Tuning a minibinder against an Actinomadura MmcQ/YjbR protein

The target is a putative DNA-binding protein of the MmcQ/YjbR family from Actinomadura, or possibly one domain of it.

Target sequence: MKPETVAQHCLSLPDGTEDFPFGPQPAVYKTGGKIFALLAEDADPPRVSLKLPPDEVEALKAQYPATVLPGYHLNKRHWVTVLLEGDLDDEEILTLIDASHETVIQAIPKTRRPPSAR

Starting minibinder: SEAAKAYREDLKVTIREDLATAQALLEEYRRTGDPEALLDAQIVAAVAADDHGQLVDAAKEKSDREFIERMRPKIEKLRREIREAVRAAQ

Computed backbone of the complex, before any changes:
Amino acid sequence: MKPETVAQHCLSLPDGTEDFPFGPQPAVYKTGGKIFALLAEDADPPRVSLKLPPDEVEALKAQYPATVLPGYHLNKRHWVTVLLEGDLDDEEILTLIDASHETVIQAIPKTRRPPSAR
Amino acid sequence: SEAAKAYREDLKVTIREDLATAQALLEEYRRTGDPEALLDAQIVAAVAADDHGQLVDAAKEKSDREFIERMRPKIEKLRREIREAVRAAQ
């Protein structure tokens, strides 16, 4: 999967924004001011770190151990790193990005959620 | 509710863990000069600050607000130290 496709998808989600606070990489994607994805396009292979419910984190790592890795230095209960070249297809990766965005949105108080979220 | 309280308590654990990780990465950078350790310290500290903000949004009890205020200067101090290290490396 191309890193550009990940970036476009993150930006297509409700109130998705992109920033580069640390230099050229990683790209940081937020919704409602909260981080839901970190894209390391210059890594080999390119990869995206996503915030997901702990049960889903454990299930994904167990099911796809060569493609879904523990969050690199990030909290391993809440973060995975997904290689964009591996045994997940594009639609599966996009679904995980959606799940990460939803996870972060559900943590935001209703009065601060993006109006288009759900 | 019980789920909402569990969420806030998990955030507190997560903030402490992320702050400790970012501090350790900054110390590794100071010892080794490895630019990747400094980049990773920046990332993890930013995630800790993000989690702190999520707790601010979710806070309901006095103990939540006490945690928030206790951790705020620690996160701010670490991020300042990281910025100083980044500037010195440029």

Every structure and outcome here is computed rather than measured, with effects on binding judged from the interfaces of predicted complexes.

Design 1. The sequence containing E69A is predicted to bind about as tightly as the starting design, our first baseline. The binder's Glu69 sits on helix 3 and has no lasting contact with the target. Neither does alanine, so the lost charge seems to matter little to the interface. The baseline stays.

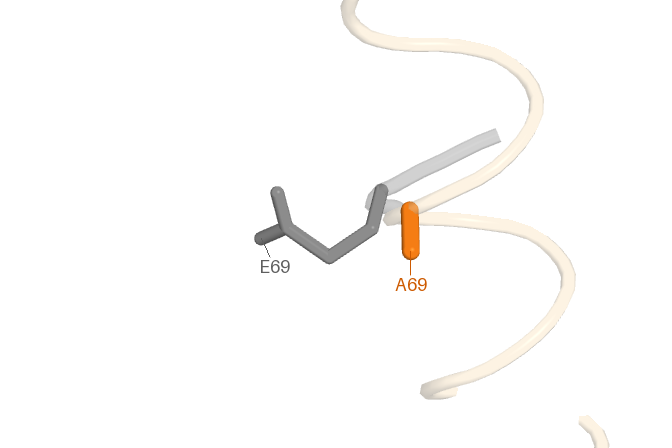
E69A, with no target residue near enough to draw; close-ups show the old side chain in gray, the new one in orange and target residues in blue. Here and below, any dashes link polar atoms that lie close in one sampled model; the text goes by what most predictions agree on, which may be fewer bonds.

Design 2. In silico, the affinity of the variant with D18T and A46W declines relative to the baseline. On binder helix 1, position 18 only grazes target Asn75 before and after. On helix 2, Ala46 rests against target Phe22, and the much larger tryptophan also reaches Pro21, Lys30 and Ile35. Meanwhile, target Asn75 trades its hydrogen bond with binder Glu17 for one with Thr14. The bulk may disturb the fit, but either mutation could be responsible, and both are dropped.

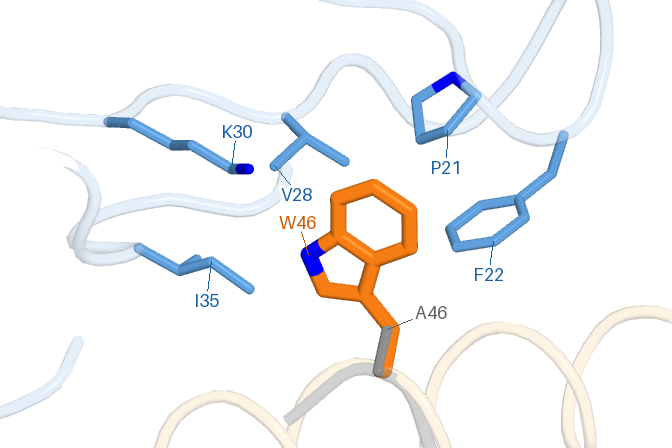
A46W with target Pro21, Phe22, Val28, Lys30 and Ile35.

Design 3. Given Q42D and D57N, both on helix 2, the binder is expected to bind much as before. Position 42 keeps leaning on target Phe22. Binder Asp57 forms salt bridges with target Lys34 and Arg112; neutral asparagine gives these up, but hydrogen-bonds to Arg112 and stays against Pro109. The charge at 57 looks replaceable, at least in this pairing. Neither mutation is kept.

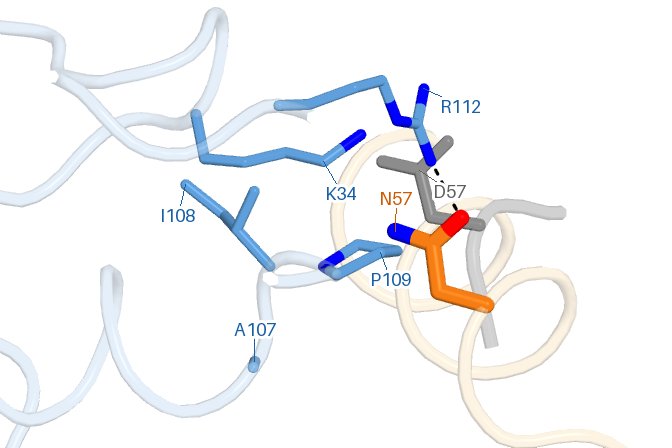
D57N with target Lys34, Pro109, Arg112 and their neighbors.

Design 4. Assessed for binding to the target, the E36R variant is predicted to match the baseline. This reverses a charge on helix 2, yet glutamate and arginine both merely brush target Tyr72, which may explain the indifference. The binder keeps Glu36.

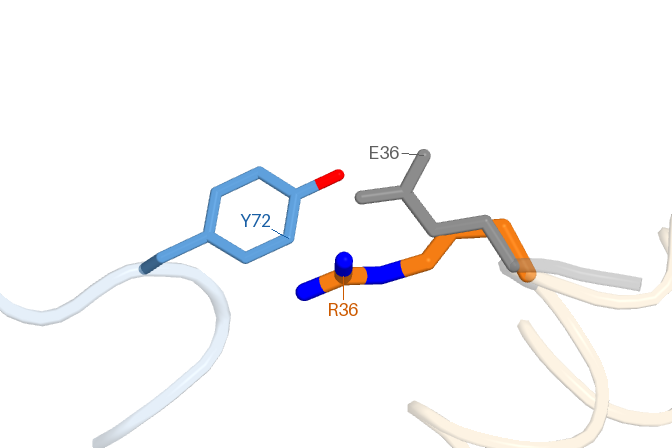
E36R beside target Tyr72.

Design 5. Against the target, T14V with L39S makes for a worse predicted binder. On helix 1, the binder's Thr14 hydrogen-bonds to target Arg77. Valine lies against target Asn75, Arg77 and His78 but has no hydroxyl to offer. Nearby, binder Glu17 loses its links to Asn75 and Arg77, although binder Asp18 gains hydrogen bonding to Asn75. On helix 2, shrinking Leu39 to serine removes its contact with target Phe22. Either the polar rearrangement or the lost hydrophobic contact could be the cost, and the pair is discarded.

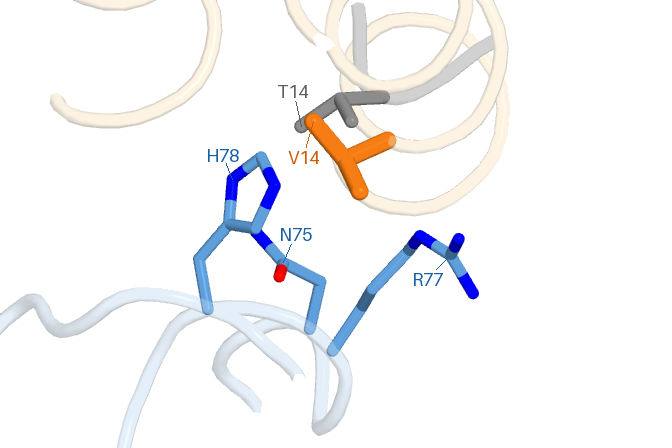
T14V with target Asn75, Arg77 and His78.

Design 6. Predicted binding with D40G improves. The binder's Asp40, on helix 2, presses against target His73 and hydrogen-bonds to it, whereas glycine hardly reaches it. In exchange, binder Glu36 gains a hydrogen bond to target Tyr72, and binder Leu39 meets target Pro26. Removing the side chain may let this stretch of helix settle more comfortably, so a hydrogen bond is not always worth keeping. D40G joins the baseline.

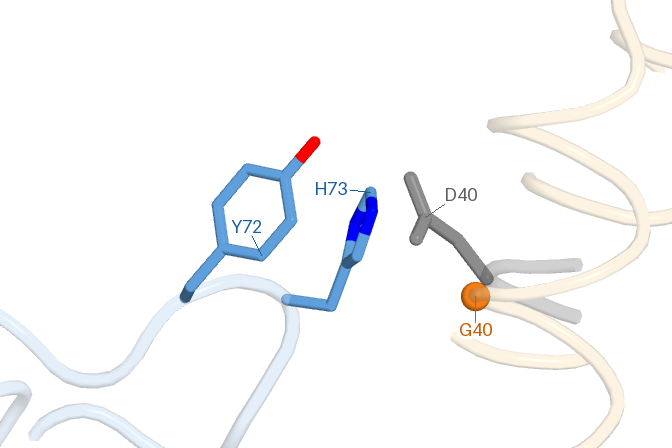
D40G with target Tyr72 and His73.

Design 7. The sequence containing V13E binds more tightly in the prediction. Position 13, on binder helix 1, is at the edge of contact with target Arg77 as either valine or glutamate, so direct contacts don't explain the gain. Longer-range attraction between the new acid and the arginine is one possibility. V13E is carried forward.

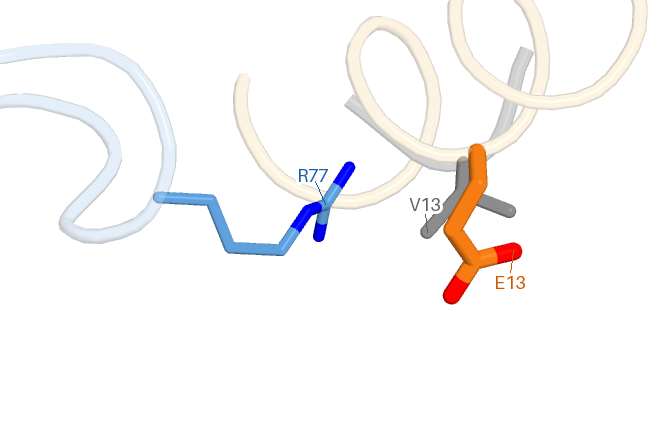
V13E beside target Arg77.

Design 8. The D10E variant's computed affinity falls far below the baseline's. The binder's Asp10, on helix 1, makes a salt bridge with target Arg77 and a hydrogen bond to His78. Glutamate keeps both and also lies against His78, while binder Thr14 loses its own packing on that histidine. The extra methylene may crowd a closely fitted polar cluster, though such modest contact changes hardly account for so large a drop. Asp10 stays.

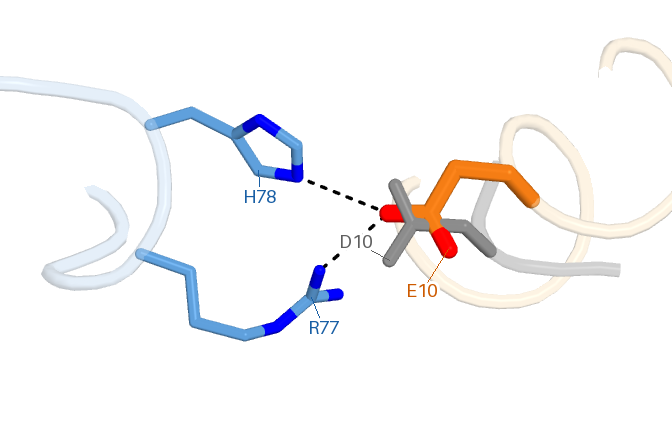
D10E with target Arg77 and His78.

Design 9. If the binder is given Y7V and Q54N, it is expected to bind better. On helix 1, Tyr7 only skims target Ala107, and valine makes no persistent contact. On helix 2, Gln54 rests against target Lys34 and Ala107; the shorter asparagine leaves Ala107 and adds a hydrogen bond to Lys34. That bond is a tempting explanation, but removing the bulky tyrosine could matter too. Both mutations enter the baseline.

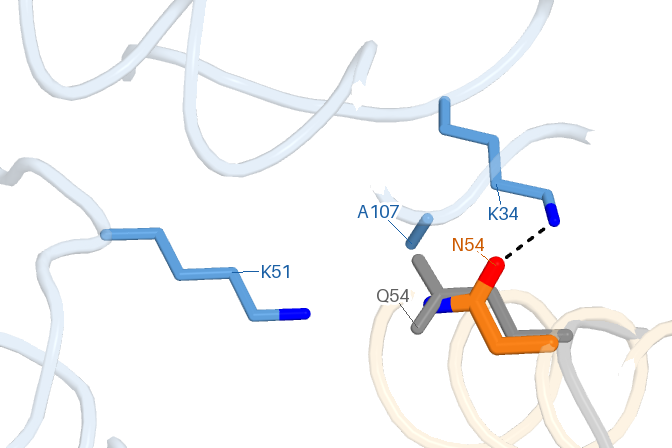
Q54N with target Lys34, Lys51 and Ala107.

Design 10. When its binding is modelled, the R70K variant comes out about as strong as the baseline. One positive side chain replaces another on helix 3, and neither engages the target in a stable way. The binder retains Arg70.

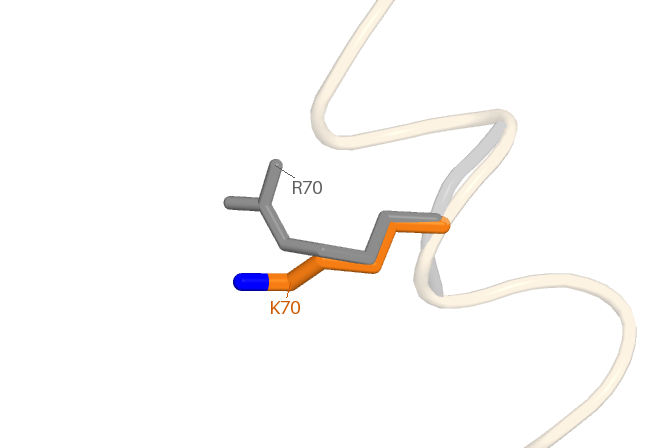
R70K, with no target residue close enough to show.

Design 11. T21N with H52F makes for an essentially unchanged binder in the prediction. On helix 1, Thr21 scarcely meets target His73, while asparagine hydrogen-bonds to its backbone. Position 52, on helix 2, has no consistent target contact with either ring. Other hydrogen bonds appear, including one from binder Asp18 to target Asn75, but binder Thr14 stops packing against Asn75. New polar contacts may only repay the cost of displacing water. The baseline is unchanged.

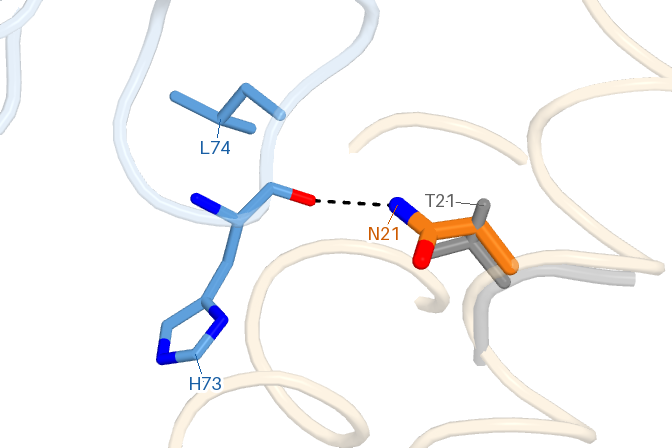
T21N with target His73 and Leu74.

Design 12. Modelled binding with D50W worsens sharply. The binder's Asp50, on helix 2, sits against target Lys34 and hydrogen-bonds to the backbone of Ile35. Tryptophan gives up those interactions and spreads across target Phe22, Val28, Lys30 and Ile35. Farther along the helix, binder Leu39 loses target Phe22 and Pro26. The large ring probably both removes a polar anchor and unseats existing packing. It is not kept.

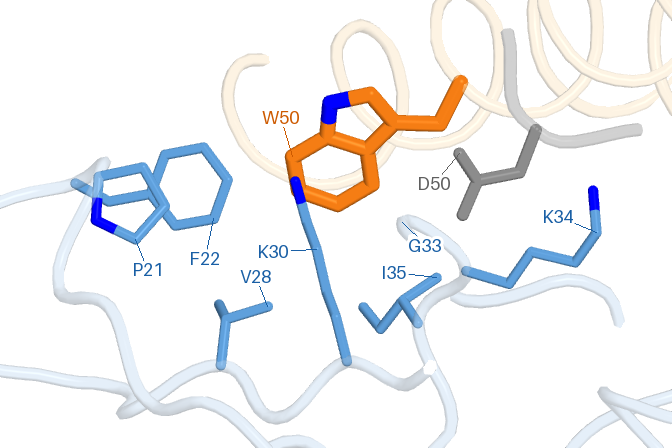
D50W among target residues including Phe22, Val28, Lys30, Lys34 and Ile35.

Design 13. The sequence containing R70Y is predicted to bind with much the same tightness as the baseline. Tyrosine finds no regular partner on the target from this helix 3 position, just as with arginine and lysine, so neither charge nor shape seems important here. Arg70 remains in the binder.

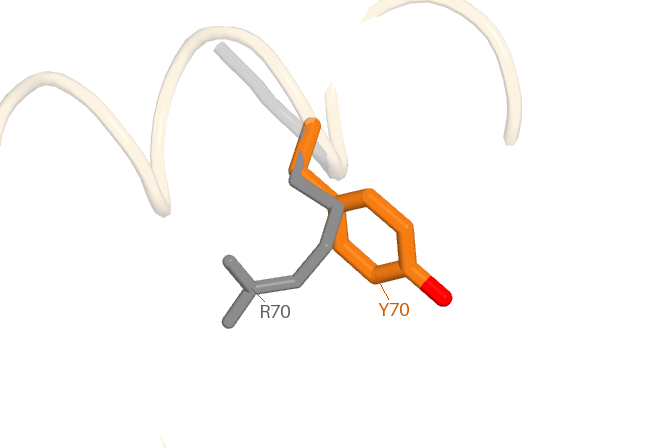
R70Y, with no target residue within drawing range.

Design 14. In silico, affinity with E17K and L39T drops below the baseline's. On helix 1, Glu17 hydrogen-bonds to target Asn75 and forms a salt bridge with Arg77. Lysine, which shares the arginine's charge, does neither, and binder Thr14 also loses its hydrogen bond to Arg77. On helix 2, Leu39 covers target Phe22 and Pro26, while the smaller threonine only grazes Gln25 and Pro26. Both changes look unfavorable, but their effects can't be separated. Neither goes forward.

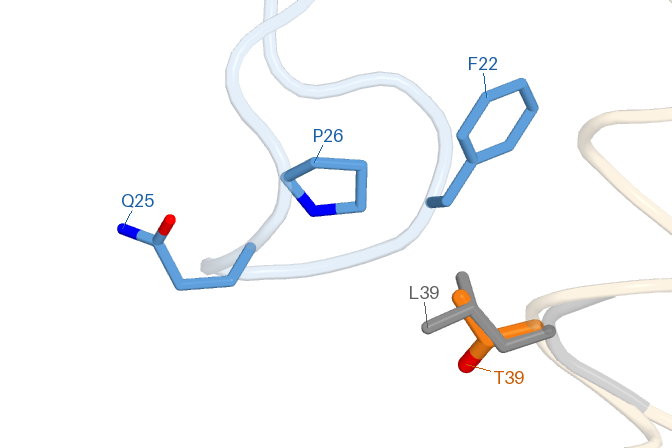
L39T with target Phe22, Gln25 and Pro26.

Design 15. Given N54D, the binder is expected to bind about the same. On helix 2, aspartate stays against target Lys34 and replaces the asparagine's hydrogen bond with salt bridges to Lys34 and Lys51. Those lysines already pair with the binder's Asp57 and Asp51, so another acid may add little. The baseline keeps Asn54.

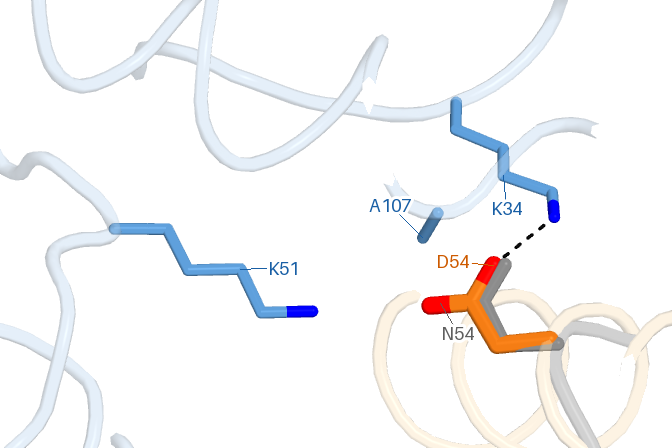
N54D with target Lys34, Lys51 and Ala107.

Design 16. Assessed against the target, the V47A variant is predicted to bind far less strongly than the baseline. The binder's Val47, in the middle of helix 2, nestles against target Leu74 and Trp79, and alanine is too short to hold either. Binder Val44 picks up Leu74, but hydrogen bonds also reshuffle, with binder Asp10 losing target His78 and binder Glu36 losing target Tyr72. This suggests that the valine's hydrophobic fit helps seat the whole interface. Val47 stays.

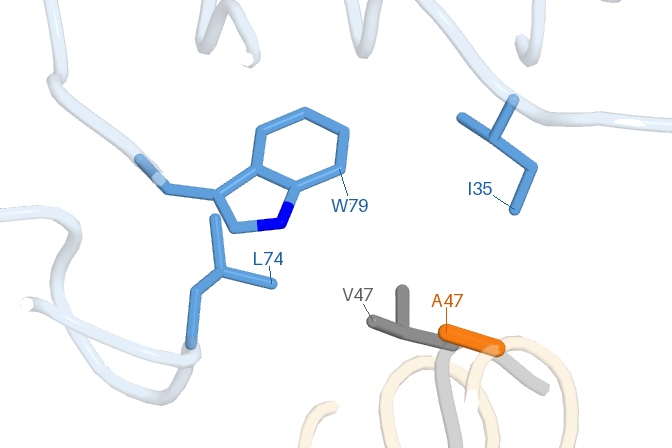
V47A with target Ile35, Leu74 and Trp79.

The best design overall is design 9, which carries Y7V, V13E, D40G and Q54N. It is predicted to bind far better than the start, and its interface is modelled with confidence.

Final sequence: SEAAKAVREDLKETIREDLATAQALLEEYRRTGDPEALLGAQIVAAVAADDHGNLVDAAKEKSDREFIERMRPKIEKLRREIREAVRAAQ

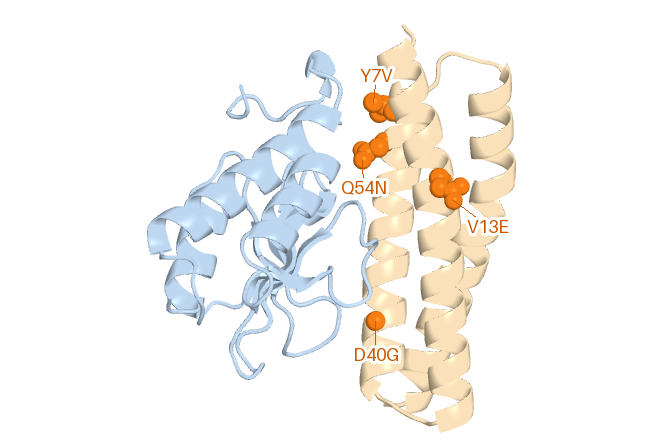
The final complex, with the target in pale blue, the binder in pale orange and side chains that differ from the start as orange spheres.

So what does this target want from a binder? The predictions favor a hydrophobic strip on helix 2, with Val47 against target Leu74 and Trp79, and binder Leu39 and Ile43 against target Phe22 and Pro26. The evidence is clearest for Val47, since Leu39 changes only alongside other mutations and Ile43 is untested.

Around that strip, they favor well-fitted polar side chains. On helix 1, Asp10, Thr14 and Glu17 engage target Asn75, Arg77 and His78, with the shorter acid preferred at binder position 10 and glutamate preferred over valine at 13. On helix 2, Asp50 holds the backbone of target Ile35, while binder Asp51, Asn54 and Asp57 meet the target's positive Lys34, Lys51 and Arg112. An amide or an acid serves at 54, and apparently at 57. Glycine suits binder position 40 better than aspartate.

The predictions argue against shrinking the binder's Val47, lengthening Asp10 or placing tryptophan at 50. Less certainly, they disfavor tryptophan at 46, valine at 14, lysine at 17 and small polar residues at 39. The helix 3 mutations make little difference, and extra contacts alone are no promise of better predicted binding.